# Shaping a minibinder against phosphatidylethanolamine-binding protein

The surface this 92-residue minibinder covers on phosphatidylethanolamine-binding protein consists mostly of loops rich in proline and glycine, with aromatic and acidic side chains among them. Every structure and binding outcome here comes from computation, not experiment.

Target sequence: MALRITSPDFSDGEVIPKKFTCDAQDVSPKLEWKGPPANTESFALIMDDPDAPGGTWVHWVLYDVPADGRELPEKLPSQEQLASGSRQGRNDFGKIGYGGPCPPPGKPHRYFFKLYALDTKLNLKPGVTKADLERTMKSHIVAQAELVGKYGR

Starting binder: SEEERKRKILQALRNLKEVLEAVIEILPEDIRKKGREIIKIIEEWIKNGDGKGKELYERIKEKVEELLELLKPYKKRAAYVLHHFRKFLELN

Folding the sequences together gives this model.
Amino acid sequence: MALRITSPDFSDGEVIPKKFTCDAQDVSPKLEWKGPPANTESFALIMDDPDAPGGTWVHWVLYDVPADGRELPEKLPSQEQLASGSRQGRNDFGKIGYGGPCPPPGKPHRYFFKLYALDTKLNLKPGVTKADLERTMKSHIVAQAELVGKYGR
Amino acid sequence: SEEERKRKILQALRNLKEVLEAVIEILPEDIRKKGREIIKIIEEWIKNGDGKGKELYERIKEKVEELLELLKPYKKRAAYVLHHFRKFLELN
């Protein structure tokens, strides 16, 4: 079984509901996954938008998600340390945790929820960015999957 | 190197220009006019910036700060401008 990530709130390639965007509550969607390799010790997740003006915009950075985790509940708090043991980094809005789609008016943007299974816990310090996470996890990735949502204003 | 720094500055200016074009499109005319003013200064730098970089830097800095003030009611759009403005400032 290959690693696979889904959401009960939208299908791969389909529209992200307004609830999870700047046009409404701007809370994180529920995510679920299955099929991680047996040597998985943690997960990381990066949500980003490569279609943003001026270059890729990072919406969400998570790491140290527990190895036995199979989901992220809706509306994760904007905290560096979560009760589950998971940690969140800094997004390109300058905030910790999730920042939803908020594209300028025009063509819909693609939002990639990239899930990584890692053979270690990272234990990174607060303030981690996508760049910090990618650099640290590079040699530890044992599987990856993505879910793509679209949103246009 | 100095040539590498100059290339990064030009790329940051192109990124900032792209952001301005995208985020001001449907906003009130005073905001759009300010954004177009900044875009013209960026275009001048990209085309003929040699020897005038400090002058153009100060003009862009002043005008972007004015634009950010006008964008206060539009926090998410302001974030795009601010993010790329900070990257530009770090190189200068």

Binder helix 1 lies against target Pro53, Gly54 and Pro104, while helix 4 reaches target Trp57, Phe93, Cys102, Asp26 and Asp92. Each step changes the template, meaning the best binder so far, and is compared with it.

## 1. p.Glu18Ser/p.His83Val/p.His84Asn

What happens when these interface side chains shrink together? The modelled interaction gets much weaker. In the template, Glu18 rests on target Pro53, His83 on target Trp57 and Asp92, and His84 on target Gly54. The variant cannot be placed reliably, and no single change can be blamed.

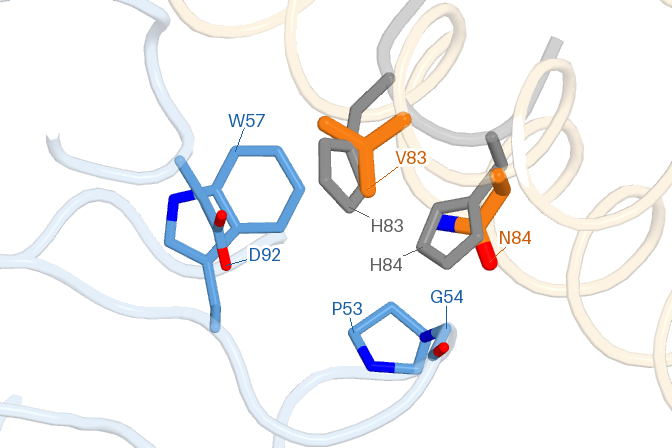
Changes p.His83Val/p.His84Asn near target Pro53, Gly54, Trp57 and Asp92, with old side chains gray, new ones orange and target residues blue. Each close-up shows one of several predicted models, with close polar atoms joined by dashes; the description keeps to bonds found in a majority of the models.

## 2. p.His83Met

How does methionine fare at binder position 83? It is predicted to be strongly deleterious. With no dependable binding geometry for the variant, one can only infer that a flexible, nonpolar chain poorly replaces a polar ring beside target Trp57 and Asp92.

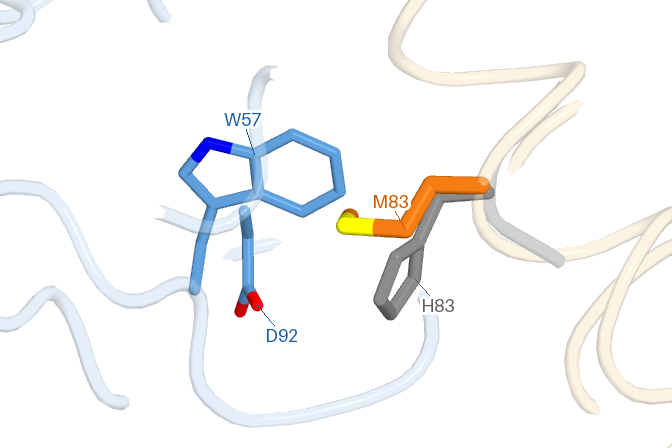
Change p.His83Met, overlaid on the template's pose, with target Trp57 and Asp92.

## 3. p.Val19Leu

What does an extra carbon do at this helix 1 position? It makes the modelled interaction far weaker. Binder Val19 sits against target Pro53, and leucine may crowd that spot, though the variant's placement is too uncertain to tell.

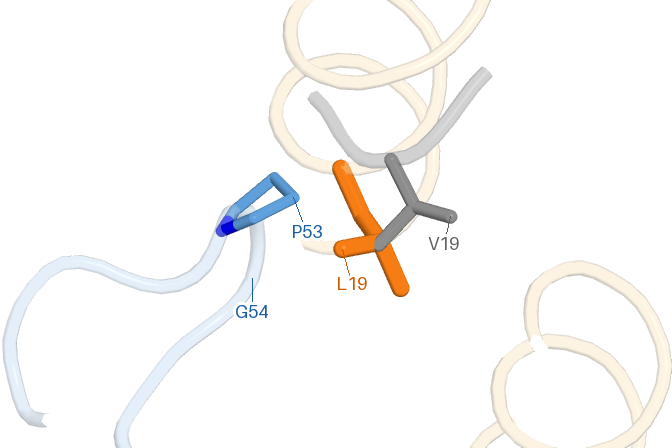
Change p.Val19Leu, overlaid on the template's pose, with target Pro53 and Gly54.

## 4. p.Ile26Ser

What if a hydrophobic binder loop residue becomes small and polar? The modelled interaction gets stronger, and Ser26 enters the template. Isoleucine lay against target Pro105, which serine only grazes. Reduced contact does not explain the gain, although serine may better suit a partly exposed loop.

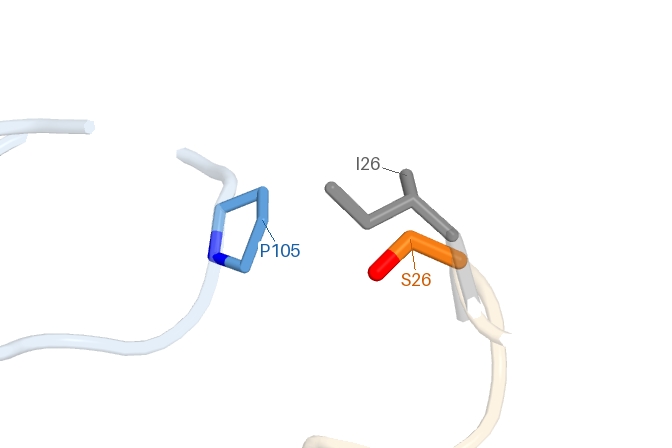
Change p.Ile26Ser beside target Pro105.

## 5. p.Lys76Arg

Does the kind of positive side chain matter here on helix 4? The change is predicted to be neutral, so lysine stays. Arginine keeps the salt bridge to target Asp26 and the contact with Cys102 but leaves target Cys22 and Phe93, suggesting that the charge pair matters more than that packing.

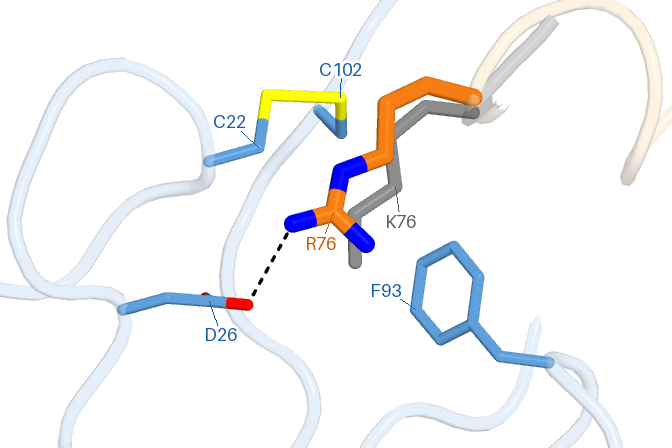
Change p.Lys76Arg with target Cys22, Asp26, Phe93 and Cys102.

## 6. p.Pro73Asn

What follows from replacing the binder's loop proline before helix 4? A much weaker modelled interaction results. Neither residue touches the target consistently, so contacts offer no explanation. Proline's rigid backbone may help position the helix.

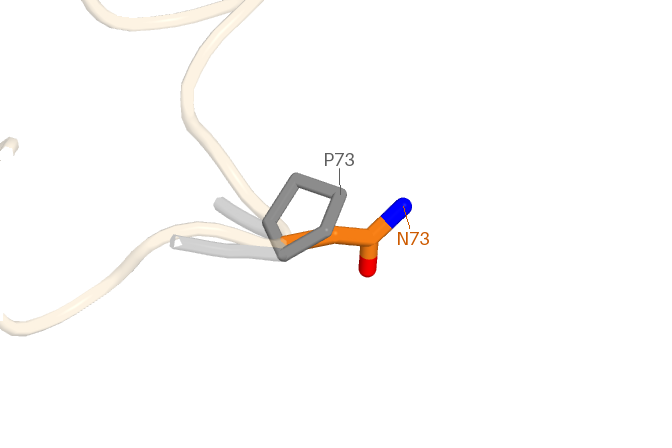
Change p.Pro73Asn, with no target residue near enough to draw.

## 7. p.Tyr80Leu

How does leucine compare with this helix 4 tyrosine? The swap is predicted to be highly deleterious. Binder Tyr80 contacts target Trp57 and Pro104 and hydrogen-bonds to the target's Cys102 backbone. The variant has no trustworthy placement, but leucine lacks the reach and hydroxyl that this template probably relies on.

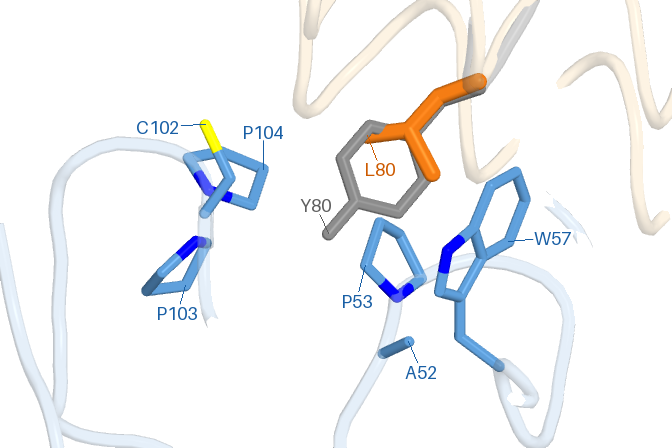
Change p.Tyr80Leu, overlaid on the template's pose, near target Trp57, Cys102 and Pro104.

## 8. p.Ala79Leu

What does more bulk do one position earlier? The modelled interaction gets weaker. Binder Ala79 only brushes target Trp57 and Phe93. Leucine settles against Phe93, but binder Arg77 loses contact with target Pro105, perhaps because the larger side chain shifts helix 4.

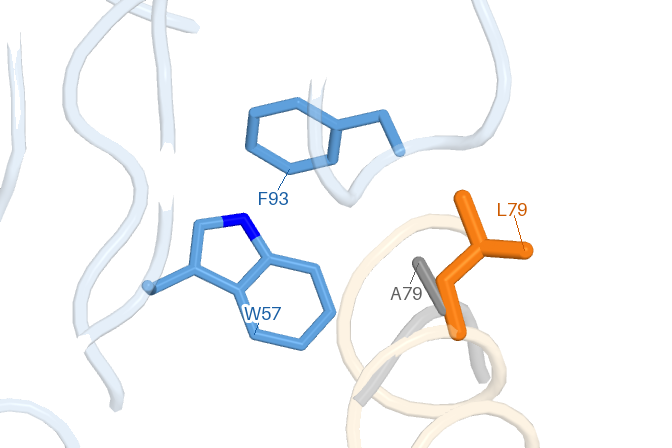
Change p.Ala79Leu with target Trp57 and Phe93.

## 9. p.Glu18Tyr

How does an aromatic ring fare at binder position 18? It is predicted to be strongly deleterious. In this template, Glu18 lies on target Pro53 and hydrogen-bonds to the Gly54 backbone. Tyrosine may fit that loop poorly, though no reliable complex emerges to show it.

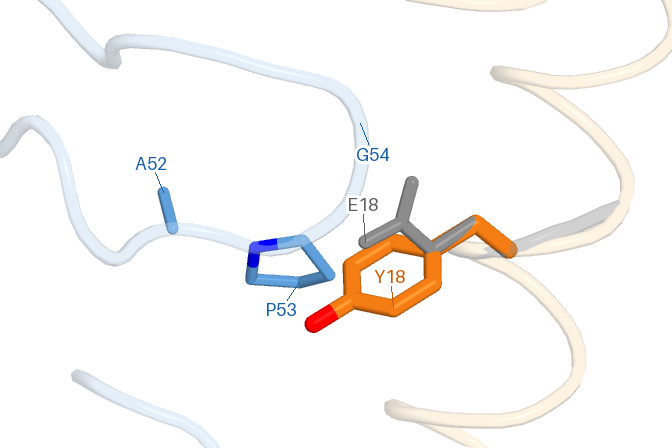
Change p.Glu18Tyr, overlaid on the template's pose, with target Ala52, Pro53 and Gly54.

## 10. p.Glu18Lys

What about reversing the charge there? This weakens the modelled interaction. Lysine merely skims target Pro53 and Gly54, and the backbone hydrogen bond disappears, plausibly because an ammonium group cannot accept one as a carboxylate can.

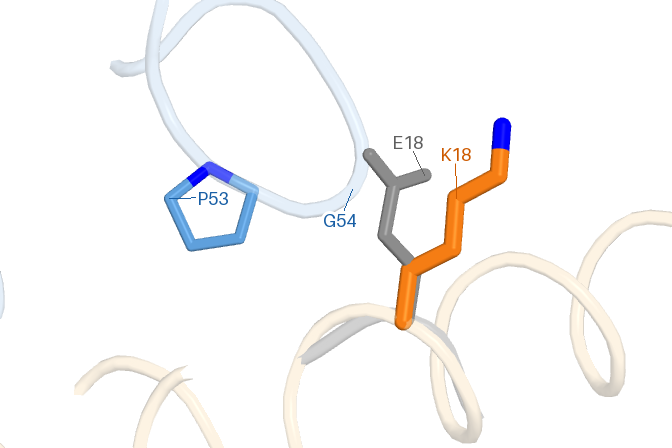
Change p.Glu18Lys with target Pro53 and Gly54.

## 11. p.Val23Tyr

What happens when this helix 1 valine becomes tyrosine? The change is predicted to be beneficial and joins Ser26 in the template. Valine made no lasting target contact, whereas tyrosine reaches target Pro53, Pro103 and Pro104. Aromatic faces pair well with proline rings, a likely source of the gain.

Other contacts shift too. Binder Ala22 meets target Pro104, and binder Ala79 and Tyr80 meet target Phe93. Tyr80 gives up target Pro104 and its hydrogen bond to Cys102, while binder Arg77 leaves target Pro105.

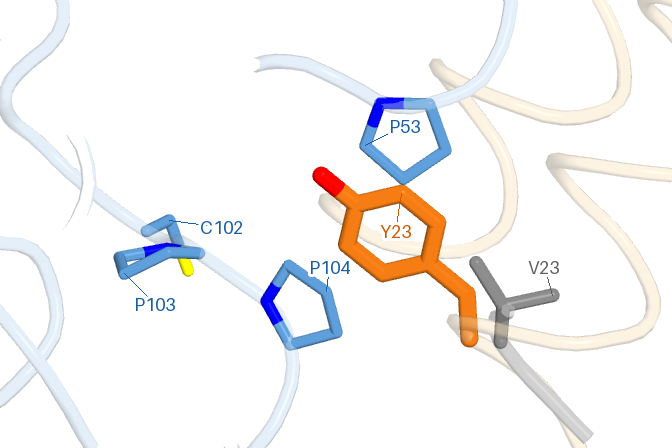
Change p.Val23Tyr with target Pro53, Cys102, Pro103 and Pro104.

## 12. p.Glu18His/p.Lys76Tyr/p.His83Lys

What comes of redistributing charge across both contact helices? The modelled interaction gets far weaker. Binder His18 loses the hydrogen bond to target Gly54, and Tyr76 trades the salt bridge with target Asp26 for a hydrogen bond. Binder Lys83 gains a salt bridge to target Asp92, but binder Lys75 now lies near the like-charged target Lys95. The losses appear to outweigh the new charge pair, though their shares are unknown.

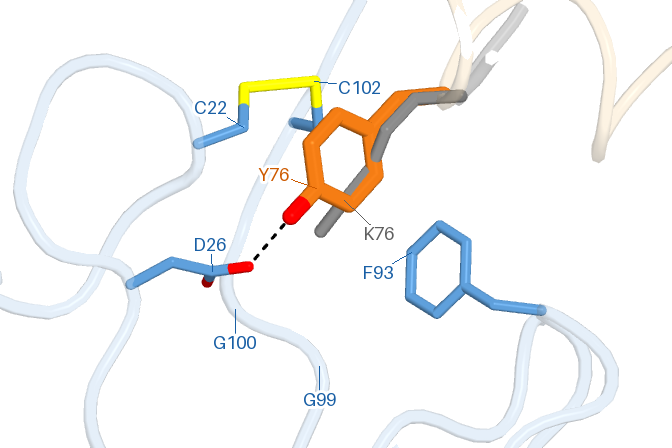
Change p.Lys76Tyr near target Cys22, Asp26, Phe93 and Cys102.

## 13. p.Asn15Asp

How does an acid compare with this helix 1 amide? It is predicted to be neutral, and Asn15 stays. Aspartate still rests on target Gly54 but drops the hydrogen bond to its backbone, suggesting that this particular bond adds little.

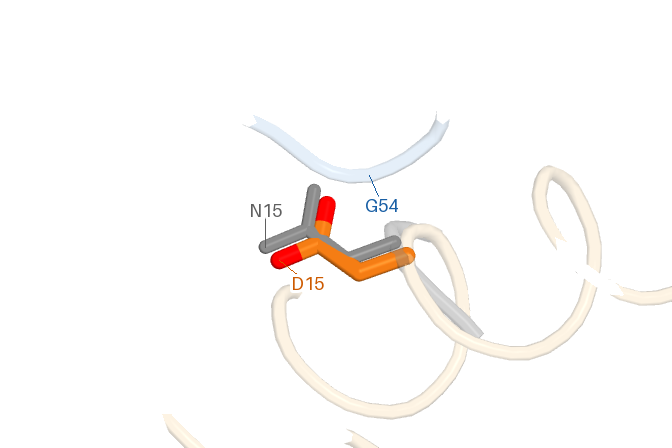
Change p.Asn15Asp beside target Gly54.

## 14. p.Glu18His

What does histidine at binder position 18 do alone? The modelled interaction becomes weaker. Like lysine, it hardly reaches target Pro53 and Gly54 and loses the backbone hydrogen bond. The drop is smaller than in step 12, so the other changes there probably added to the cost.

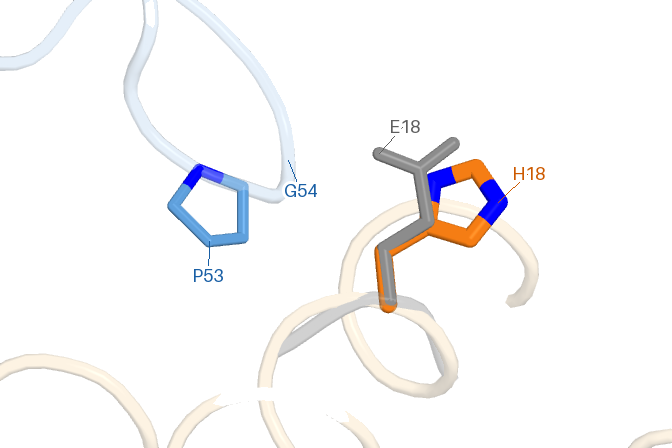
Change p.Glu18His with target Pro53 and Gly54.

## 15. p.Lys76Arg/p.Arg77Leu/p.Tyr80Arg

How do these helix 4 changes fare together? They strengthen the modelled interaction, and all enter the template. Binder Arg76 keeps the salt bridge to target Asp26 and contact with Phe93 and Cys102, leaving target Cys22 but adding a hydrogen bond to the Gly100 backbone. Binder Leu77 makes no persistent contact, yet removes a positive charge near target Arg153. Binder Arg80 retains target Trp57 but not Phe93.

Reduced repulsion and the new hydrogen bond may both help, but no change can take sole credit. Binder Tyr23, now covering the target's prolines, may have made Tyr80 replaceable.

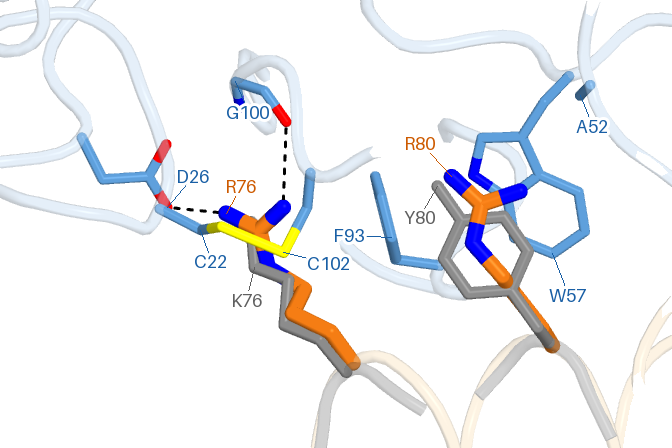
Changes p.Lys76Arg/p.Tyr80Arg near target Asp26, Trp57, Phe93, Gly100 and Cys102.

## 16. p.Ser26Gln/p.Arg76His/p.Arg80Thr

What if the loop serine grows while both arginines give way to shorter residues? The combination is predicted to be strongly deleterious. Binder Gln26 meets target Pro105 and binder Thr80 still touches target Trp57. Binder His76, however, loses the salt bridge to target Asp26 and the hydrogen bond to Gly100, a plausible cause that this step does not isolate.

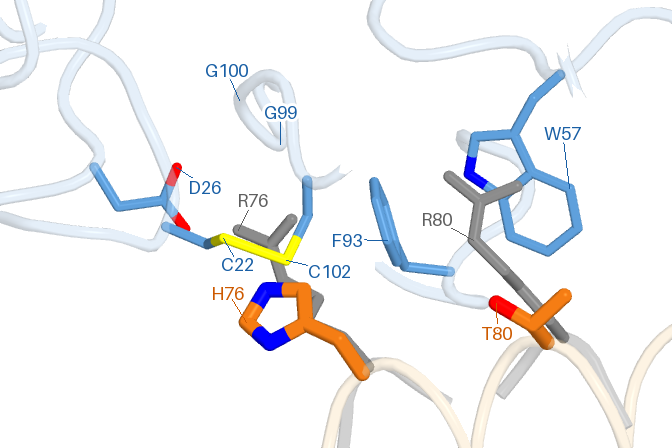
Changes p.Arg76His/p.Arg80Thr near target Asp26, Trp57, Phe93 and Gly100.

## What this target wants from a binder

The best design comes from step 15 and carries p.Val23Tyr/p.Ile26Ser/p.Lys76Arg/p.Arg77Leu/p.Tyr80Arg. Its interface is confidently predicted, and its modelled interaction is far stronger than the starting binder's.

Final binder: SEEERKRKILQALRNLKEVLEAYIESLPEDIRKKGREIIKIIEEWIKNGDGKGKELYERIKEKVEELLELLKPYKRLAARVLHHFRKFLELN

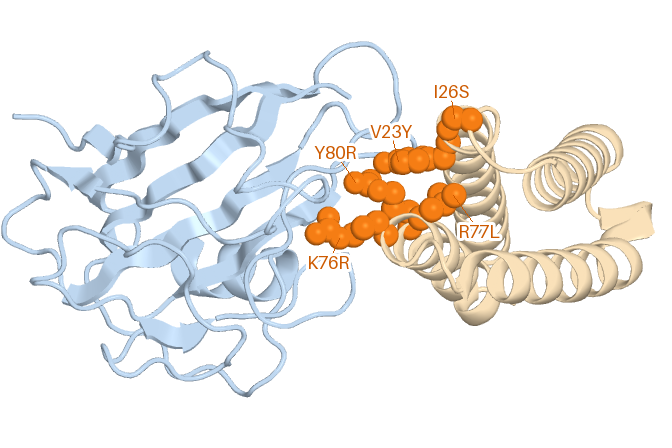
The final complex, with the target pale blue, the binder pale orange and side chains that differ from the start as orange spheres.

On binder helix 1, the predictions favor Glu18 bonding to the target's Gly54 backbone, a compact Val19, and Tyr23 lying across the target's prolines, where it also hydrogen-bonds to the Cys102 backbone in the final model. Binder Asn15 and Ala22 complete this face, and a small serine is preferred to isoleucine at loop position 26.

On helix 4, they favor a long, positive side chain at 76 for target Asp26, a small Ala79 beside target Phe93, and His83 against target Trp57 and Asp92, with His84 resting on target Gly54. Position 80 appears to want a large side chain against target Trp57, although Arg80 and the uncharged Leu77 are supported only together with Arg76.

The predictions argue against enlarging binder positions 19 or 79 to leucine, replacing Glu18, Pro73 or His83, and giving up the charge at 76.